# Reshaping a Small Binder for an Arginine-Rich Surface

The target is a LysR substrate-binding domain-containing protein from Actinomycetes. LysR-type proteins are a large family of bacterial transcription regulators. The binder is a minibinder of 67 residues.

Target sequence: MHSTTLRVGFVPGVEPDRFMRRWKSGRREAWLELVPVPLSRQHAALAEGEVDMCFVRLPLPDGPATEALHMVPLWEERAAIVVGDENVLSLLDEIGEDDLAEETEIPAAHEDDAADRVAVVAAGVGYTRMPLSVARLHHRKDAVSRPLRDGTPTRIALAWPRAADDPVRQEFVGVVRGRTARSSR

Starting binder sequence: MIVRFRYGDGPEEELELDKDDLPEGMTDESFYKYQVNLAKLDNPDVDINDPIARAFWRGVYDELKNQ

Folding the sequences together gives this model.
Amino acid sequence: MHSTTLRVGFVPGVEPDRFMRRWKSGRREAWLELVPVPLSRQHAALAEGEVDMCFVRLPLPDGPATEALHMVPLWEERAAIVVGDENVLSLLDEIGEDDLAEETEIPAAHEDDAADRVAVVAAGVGYTRMPLSVARLHHRKDAVSRPLRDGTPTRIALAWPRAADDPVRQEFVGVVRGRTARSSR
Amino acid sequence: MIVRFRYGDGPEEELELDKDDLPEGMTDESFYKYQVNLAKLDNPDVDINDPIARAFWRGVYDELKNQ
């Protein structure tokens, strides 16, 4: 007996469970495996074949490796500010850049350090920036996240190598869309 | 929620969507562009400027937001 596995990576902040439910609800010739991929690995995981497709956070590096990918832009993610729960900014529903003028930013030191930055601001030190989806992933009782008013959003895309495109990958694209059997007319 | 829509004279598409298909904080405009980008995967001729499609997806946005 032979079976094929389609490995779909996803970066922090992406919640792909609905795609697994949709995949399981239909007849498929492949198993679907959802693979958590650190943000720092999103490009390399595709290039090295660790995953067959990946939900990535744009941008990817310019160059031939990126040009070799199908890249389907999906949803946007609002920018967010994270502060400790006792910071007065936590009283706002949204935070603007002008609200941050007297606050200290805890900048990213590494692409994968969002949880560490949340821990710092939870201890009462400054604020940090990340996509709202990532802030929710790392929620804590002692930290508060708020959308950044007029912040530049990030975008999630589904990416896979152009050379590897096939009916199974196209079937997963339909799952991402929410397509039912009736729409296949 | 089952959503049925036709872009212009194209085939009718049926989607099953729920609140998880509307990420928190997503605006009506961003949701519309997201849905059109997905539709273009199956039909590249979909017109992002179609006011009938725009109104339809506004209705879907409002419905999902209230779930």

## The site and the starting design

The target surface is crowded with positive charge. R18, R21 and R22 sit on one helix, R136 on another, and R177 and R182 on helical segments either side of a loop holding G178, R179 and T180. R155 lies on a strand. Among these arginines is a greasier patch formed by V72, L74 and W75, with L132 nearby.

The binder meets this surface with three elements. Its second strand runs along the target's 177–183 stretch, where E14 and E16 make backbone hydrogen bonds, E13 and E14 form salt bridges with arginines, and L15 rests against R177, G178 and R179. A loop follows, carrying the acidic residues D20, D21 and E24 along with P23 and M26, which both touch W75. The first helix then brings Y34, L38 and L41 to the greasy patch and D42 to R177 and R179.

Each trial below alters one or two binder residues and is compared with the baseline, the best design so far. All the structures and outcomes here are computed, and no experiment has yet checked them.

## Trial 1: E13->R

The first change swaps a negative side chain for a positive one on the binder's second strand. Predicted affinity decreases, so the starting design remains the baseline.

In the baseline, E13 forms a salt bridge with the target's R177. The model does not settle on a position for R13, so its new contacts are unknown. The likely problem is charge: an arginine here loses the attraction to R177 and faces a surface that is already strongly positive.

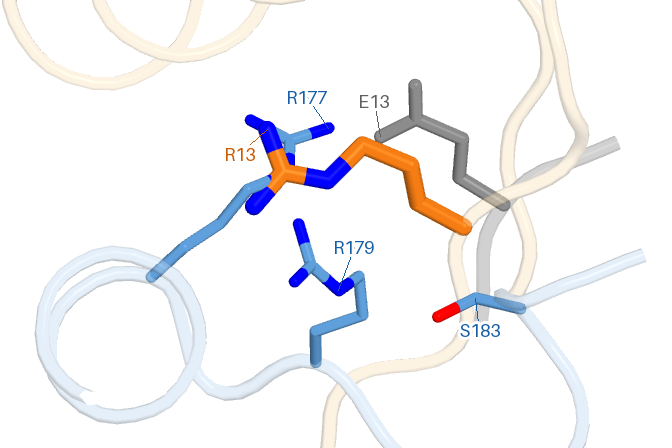
Close-up of E13->R, with the old side chain in gray, the new one in orange and the target's R177, R179 and S183 in blue; the variant is laid onto the earlier design's pose. Only one of the repeated predictions is pictured each time, with dashes for its possible hydrogen bonds; the text goes by what most predictions agree on, which may be fewer bonds.

## Trial 2: L15->P

Two residues along the same strand, L15 becomes proline. The modelled interaction gets weaker, and the baseline does not change.

L15 lies against the target's R177, G178 and R179, whereas P15 has no reliably modelled position. Proline is smaller than leucine and stiffens the chain, which probably suits this strand poorly, since its neighbors E14 and E16 hydrogen-bond to the target through their backbones.

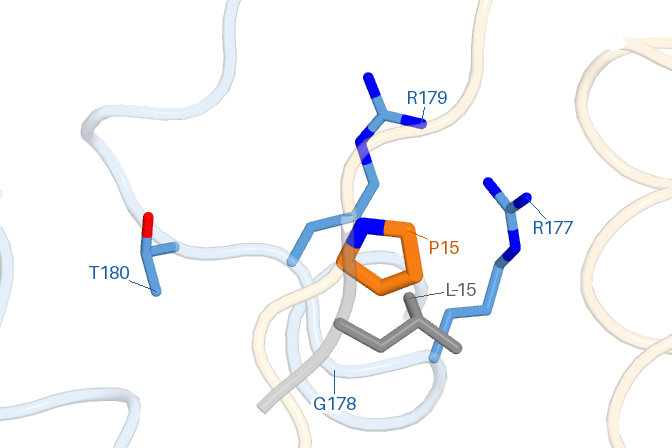
Close-up of L15->P, with the target's R177, G178, R179 and T180.

## Trial 3: L15->Y

The same position now receives a large aromatic residue with a polar hydroxyl. Predicted affinity stays about level, so L15 is kept.

Y15 still rests against G178 and R179, and it makes a hydrogen bond to R177 where leucine had only nonpolar contact. Elsewhere, the binder's E13 adds a salt bridge with R179, and Y34 gains a hydrogen bond to the backbone of V176. These extra contacts bring no clear predicted benefit. Tyrosine seems able to replace leucine here because it too offers a broad surface to the loop.

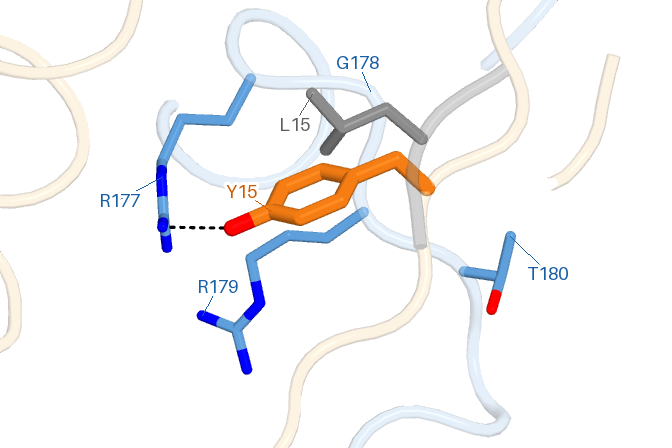
Close-up of L15->Y, with the target's R177, G178, R179 and T180.

## Trial 4: E12->H

E12 sits in the loop just before the second strand, and here it becomes histidine. The modelled interaction is essentially unchanged, and E12 stays in the baseline.

The original glutamate has only a slight contact with the target's S183. The model cannot place H12 with confidence, so whether it finds a partner is unclear. With so little contact to lose, a flat result is unsurprising.

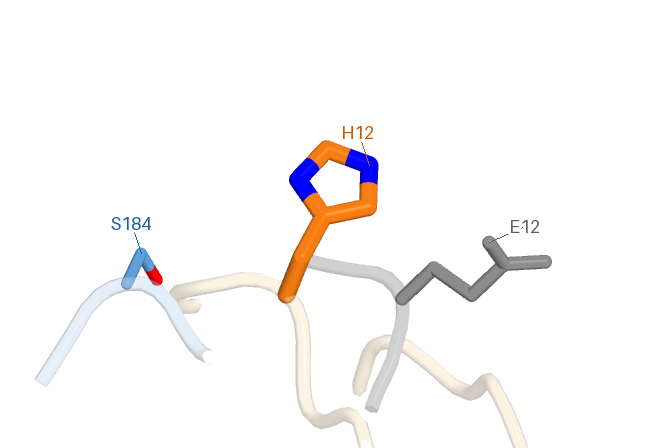
Close-up of E12->H, with the target's S184.

## Trial 5: E12->P

At the same loop position, proline replaces glutamate. Again there is no real shift in predicted affinity, and the baseline stands.

P12 makes no lasting contact with the target, and E12 made hardly any. Together with the histidine trial, this suggests that the side chain at position 12 sits at the margin of the interface and contributes little.

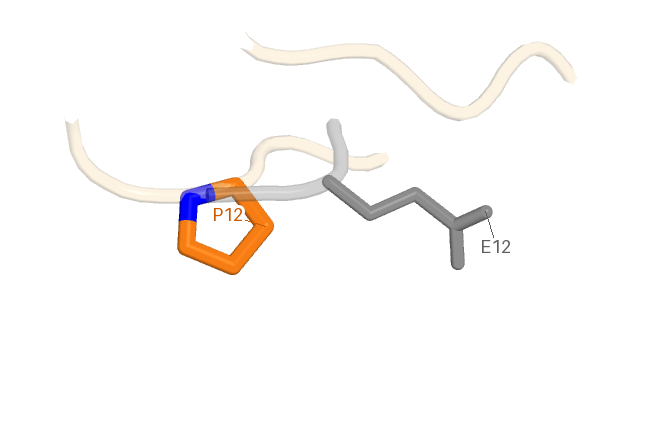
Close-up of E12->P, with no target residue close enough to be drawn.

## Trial 6: D20->E and P23->E

Two changes arrive together in the loop after the second strand: D20 gains one carbon of length, and P23 becomes acidic. Predicted affinity increases, and the design carrying both becomes the new baseline.

E20 keeps the salt bridge with the target's R21 but gives up a backbone hydrogen bond to R18. E23 keeps the contact with W75 that proline had and adds a salt bridge with R18. Further along, S30 loses its hydrogen bond to E76. The added negative charge at position 23 plausibly helps beside R18, but this trial cannot divide the credit between the two changes.

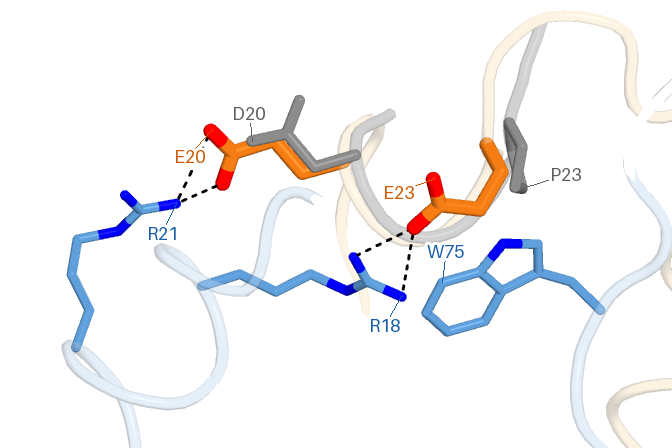
Close-up of D20->E and P23->E, with the target's R18, R21 and W75.

## Trial 7: N37->D

On the first helix, a neutral asparagine becomes a negatively charged aspartate of nearly the same size. The modelled interaction gets stronger, and D37 joins the baseline.

N37 only grazes the target's P73, while D37 forms a salt bridge with R155. Other contacts rearrange too. E13 moves its salt bridge from R177 to R179, L15 loses its contact with R177, and L38 gives up L74 but gains a backbone hydrogen bond to R177. The simplest reading is that the new charge gives R155 a partner it lacked.

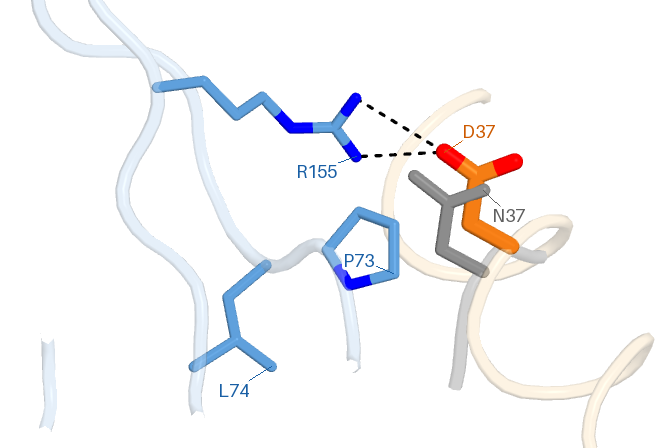
Close-up of N37->D, with the target's P73, L74 and R155.

## Trial 8: K33->M

Also on the first helix, K33 loses its positive charge and becomes methionine. Predicted affinity decreases, and K33 remains in the baseline.

The contacts do not explain this result. K33 sits near the target's R155, a pairing of like charges that should be mildly unfavorable, and M33 removes it without finding a steady contact of its own. The binder's R4 also moves out of its like-charge proximity to R182. On charge alone, an improvement would seem more natural, so the cause stays open.

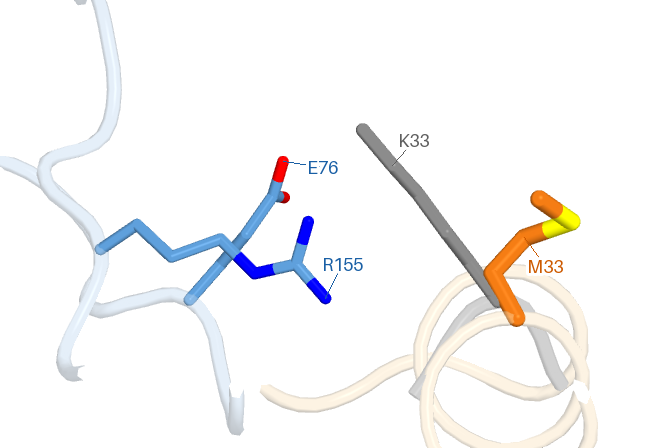
Close-up of K33->M, with the target's E76 and R155.

## Trial 9: E24->D

In the loop, E24 is shortened by one carbon and keeps its negative charge. The modelled interaction holds steady, so the baseline keeps E24.

Glutamate touches the target's L132 and forms a salt bridge with R136. Aspartate does both and also rests against R136. Since the charge is preserved and the partners are the same, it makes sense that the two acids score alike.

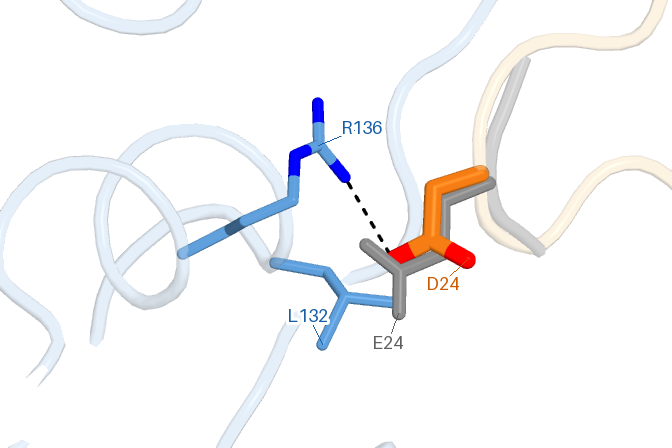
Close-up of E24->D, with the target's L132 and R136.

## Trial 10: E20->D

This change returns position 20 to its original aspartate while E23 stays in place. Predicted affinity barely moves, and E20 is retained.

Both acids form the salt bridge with the target's R21. E20 also rests against R18, whereas D20 makes a backbone hydrogen bond to it, and E13 regains its salt bridge with R177. Either acid appears to serve here. That hints that P23->E mattered more in the earlier pair, although P23->E was never tried alone.

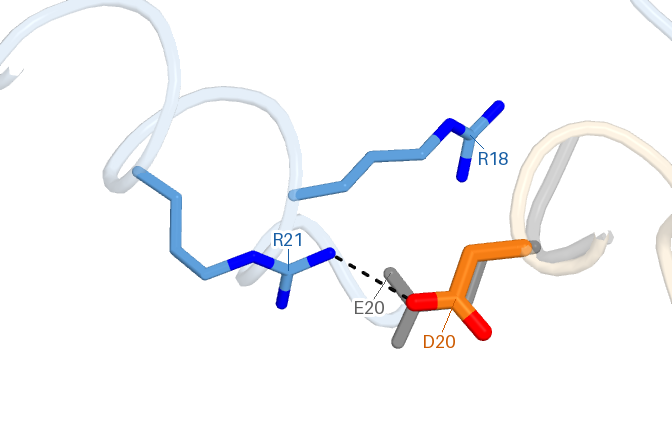
Close-up of E20->D, with the target's R18 and R21.

## Trial 11: E13->L

Position 13 is revisited, this time with a neutral, greasy leucine. The prediction is close to a tie, and the baseline keeps E13.

The salt bridge between E13 and the target's R179 disappears, and L13 makes only light contact with R177 and R179. Meanwhile, the binder's L41 comes to rest against R177, which may offset part of the loss. Set beside the arginine trial, this suggests that position 13 tolerates losing its negative charge better than it tolerates gaining a positive one.

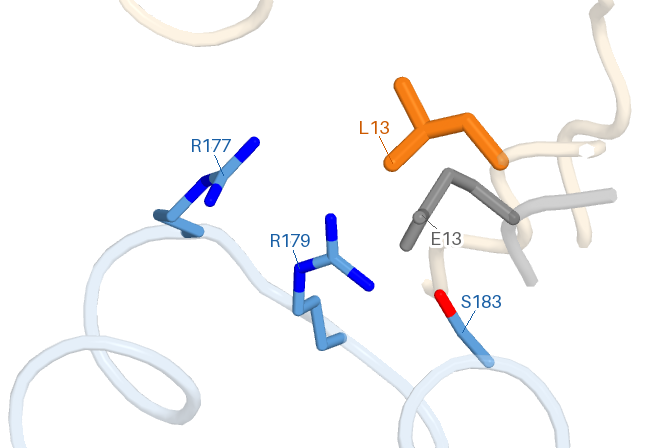
Close-up of E13->L, with the target's R177, R179 and S183.

## Trial 12: E16->Y and M26->I

One change puts an aromatic residue on the second strand, and the other puts a branched side chain in place of the flexible M26 in the loop. Predicted affinity decreases, and neither change is carried forward.

Y16 keeps the backbone hydrogen bond with the target's G178, adds one to R22 and touches T180. I26, by contrast, largely loses the contact that M26 makes with W75. Two contacts appear elsewhere: E13 with R177, and S30 with E76. The weakened hold on W75 is a plausible cause, but the loss of negative charge at position 16 could also contribute, and the trial does not separate them.

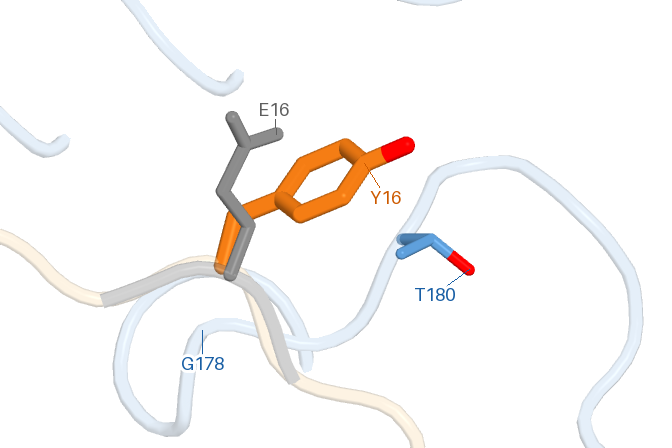
Close-up of E16->Y, with the target's G178 and T180.

## Trial 13: D37->I and L38->K

Two neighboring helix residues change character at once: the acidic D37 becomes greasy, and the greasy L38 becomes positively charged. The modelled interaction gets far weaker, and the baseline is unchanged.

In the baseline, D37 forms the salt bridge with the target's R155, while L38 rests against R177 and hydrogen-bonds to it through its backbone. Neither replacement has a dependable modelled position. The pair removes a negative charge near one arginine and adds a positive charge near another, which probably accounts for much of the damage, though each change's share is unknown.

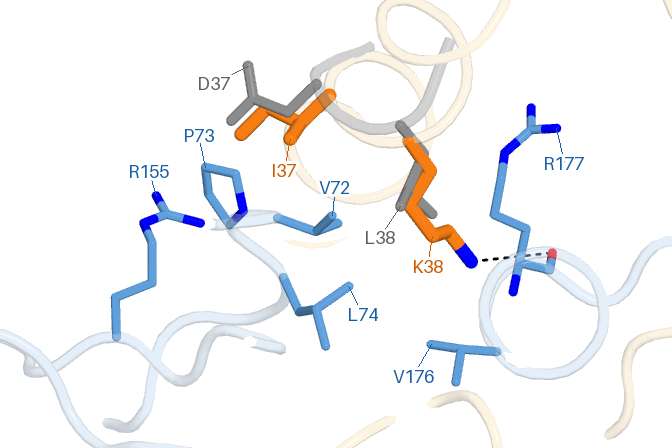
Close-up of D37->I and L38->K, with the target's V72, P73, L74, R155, V176 and R177.

## Trial 14: L17->K and Y34->D

L17, on the second strand, becomes lysine, and Y34, on the first helix, becomes aspartate. Predicted affinity ends up about where it was, so the baseline keeps L17 and Y34.

L17 has only faint contact with the target, while the side chain of K17 hydrogen-bonds to the backbone of R177. Y34 gives up its contacts with L74 and W75, and D34 forms a salt bridge with R155 in place of D37's. The loop reshuffles as well: E20 and E23 lose their salt bridges with R21 and R18, while D18 gains ones with R21 and R22. Gains and losses seem to balance, and the effect of either change alone remains hidden.

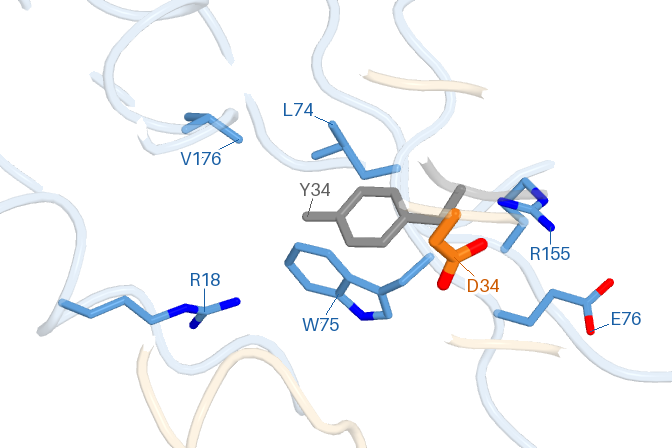
Close-up of Y34->D, with the target's R18, L74, W75, E76, R155 and V176.

## Trial 15: Q35->R

On the first helix, the neutral Q35 becomes a longer, positively charged arginine. Predicted affinity increases, and R35 enters the baseline.

Q35 has no steady contact with the target. The side chain of R35 hydrogen-bonds to the backbone of R177, and E13 now bridges to R177 as well as R179. Arginine's extra length probably helps it reach a polar backbone partner, which would make its positive charge less of a handicap than the surroundings suggest.

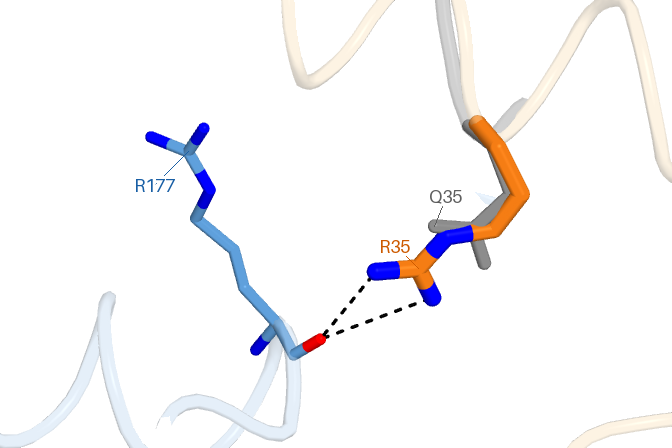
Close-up of Q35->R, with the target's R177.

## The final design

The last baseline is the best design overall. It differs from the start by D20->E, P23->E, N37->D and Q35->R, and its predicted affinity is far higher than that of the starting design.

Final binder sequence: MIVRFRYGDGPEEELELDKEDLEEGMTDESFYKYRVDLAKLDNPDVDINDPIARAFWRGVYDELKNQ

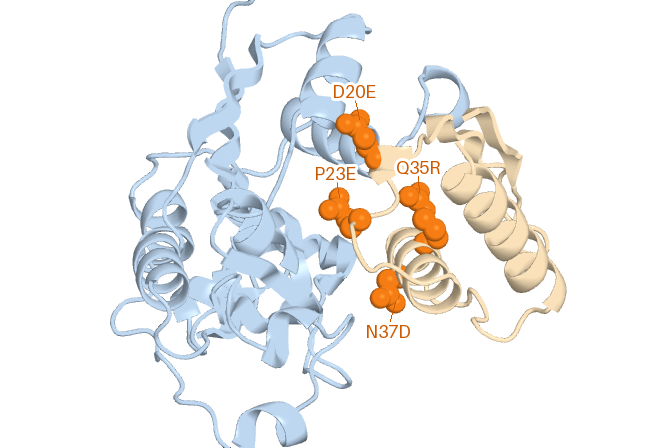
The whole final complex, with the target in pale blue, the binder in pale orange and the side chains that differ from the start as orange spheres.

## What this target wants from a binder

Above all, the predictions favor negative charge placed opposite the target's arginines. In the loop, positions 20 and 24 accept either aspartate or glutamate, and glutamate at 23 belongs to a pair that improved the design. On the helix, aspartate at 37 is the clearest single case, gaining R155 as a partner. E14, D21 and D42 also form salt bridges with arginines, though they were never varied.

The second strand needs to keep its backbone pairing with the target. At position 15, a broad side chain such as leucine or tyrosine is favored over proline. Position 13 holds glutamate or leucine about equally well, but not arginine.

Greasy contacts fill the gaps between the charges. M26 against W75 and L38 against R177 look worth keeping, although the evidence comes from paired changes. Y34 can apparently give way to aspartate when L17 becomes lysine as well.

Positive charge is best avoided where it directly faces the arginines, as at position 13 and probably 38. It is not ruled out everywhere: R35 appears to help by reaching the backbone of R177, and K33 is better kept than replaced by methionine, for reasons the contacts do not reveal. Position 12, at the edge, matters little in either trial.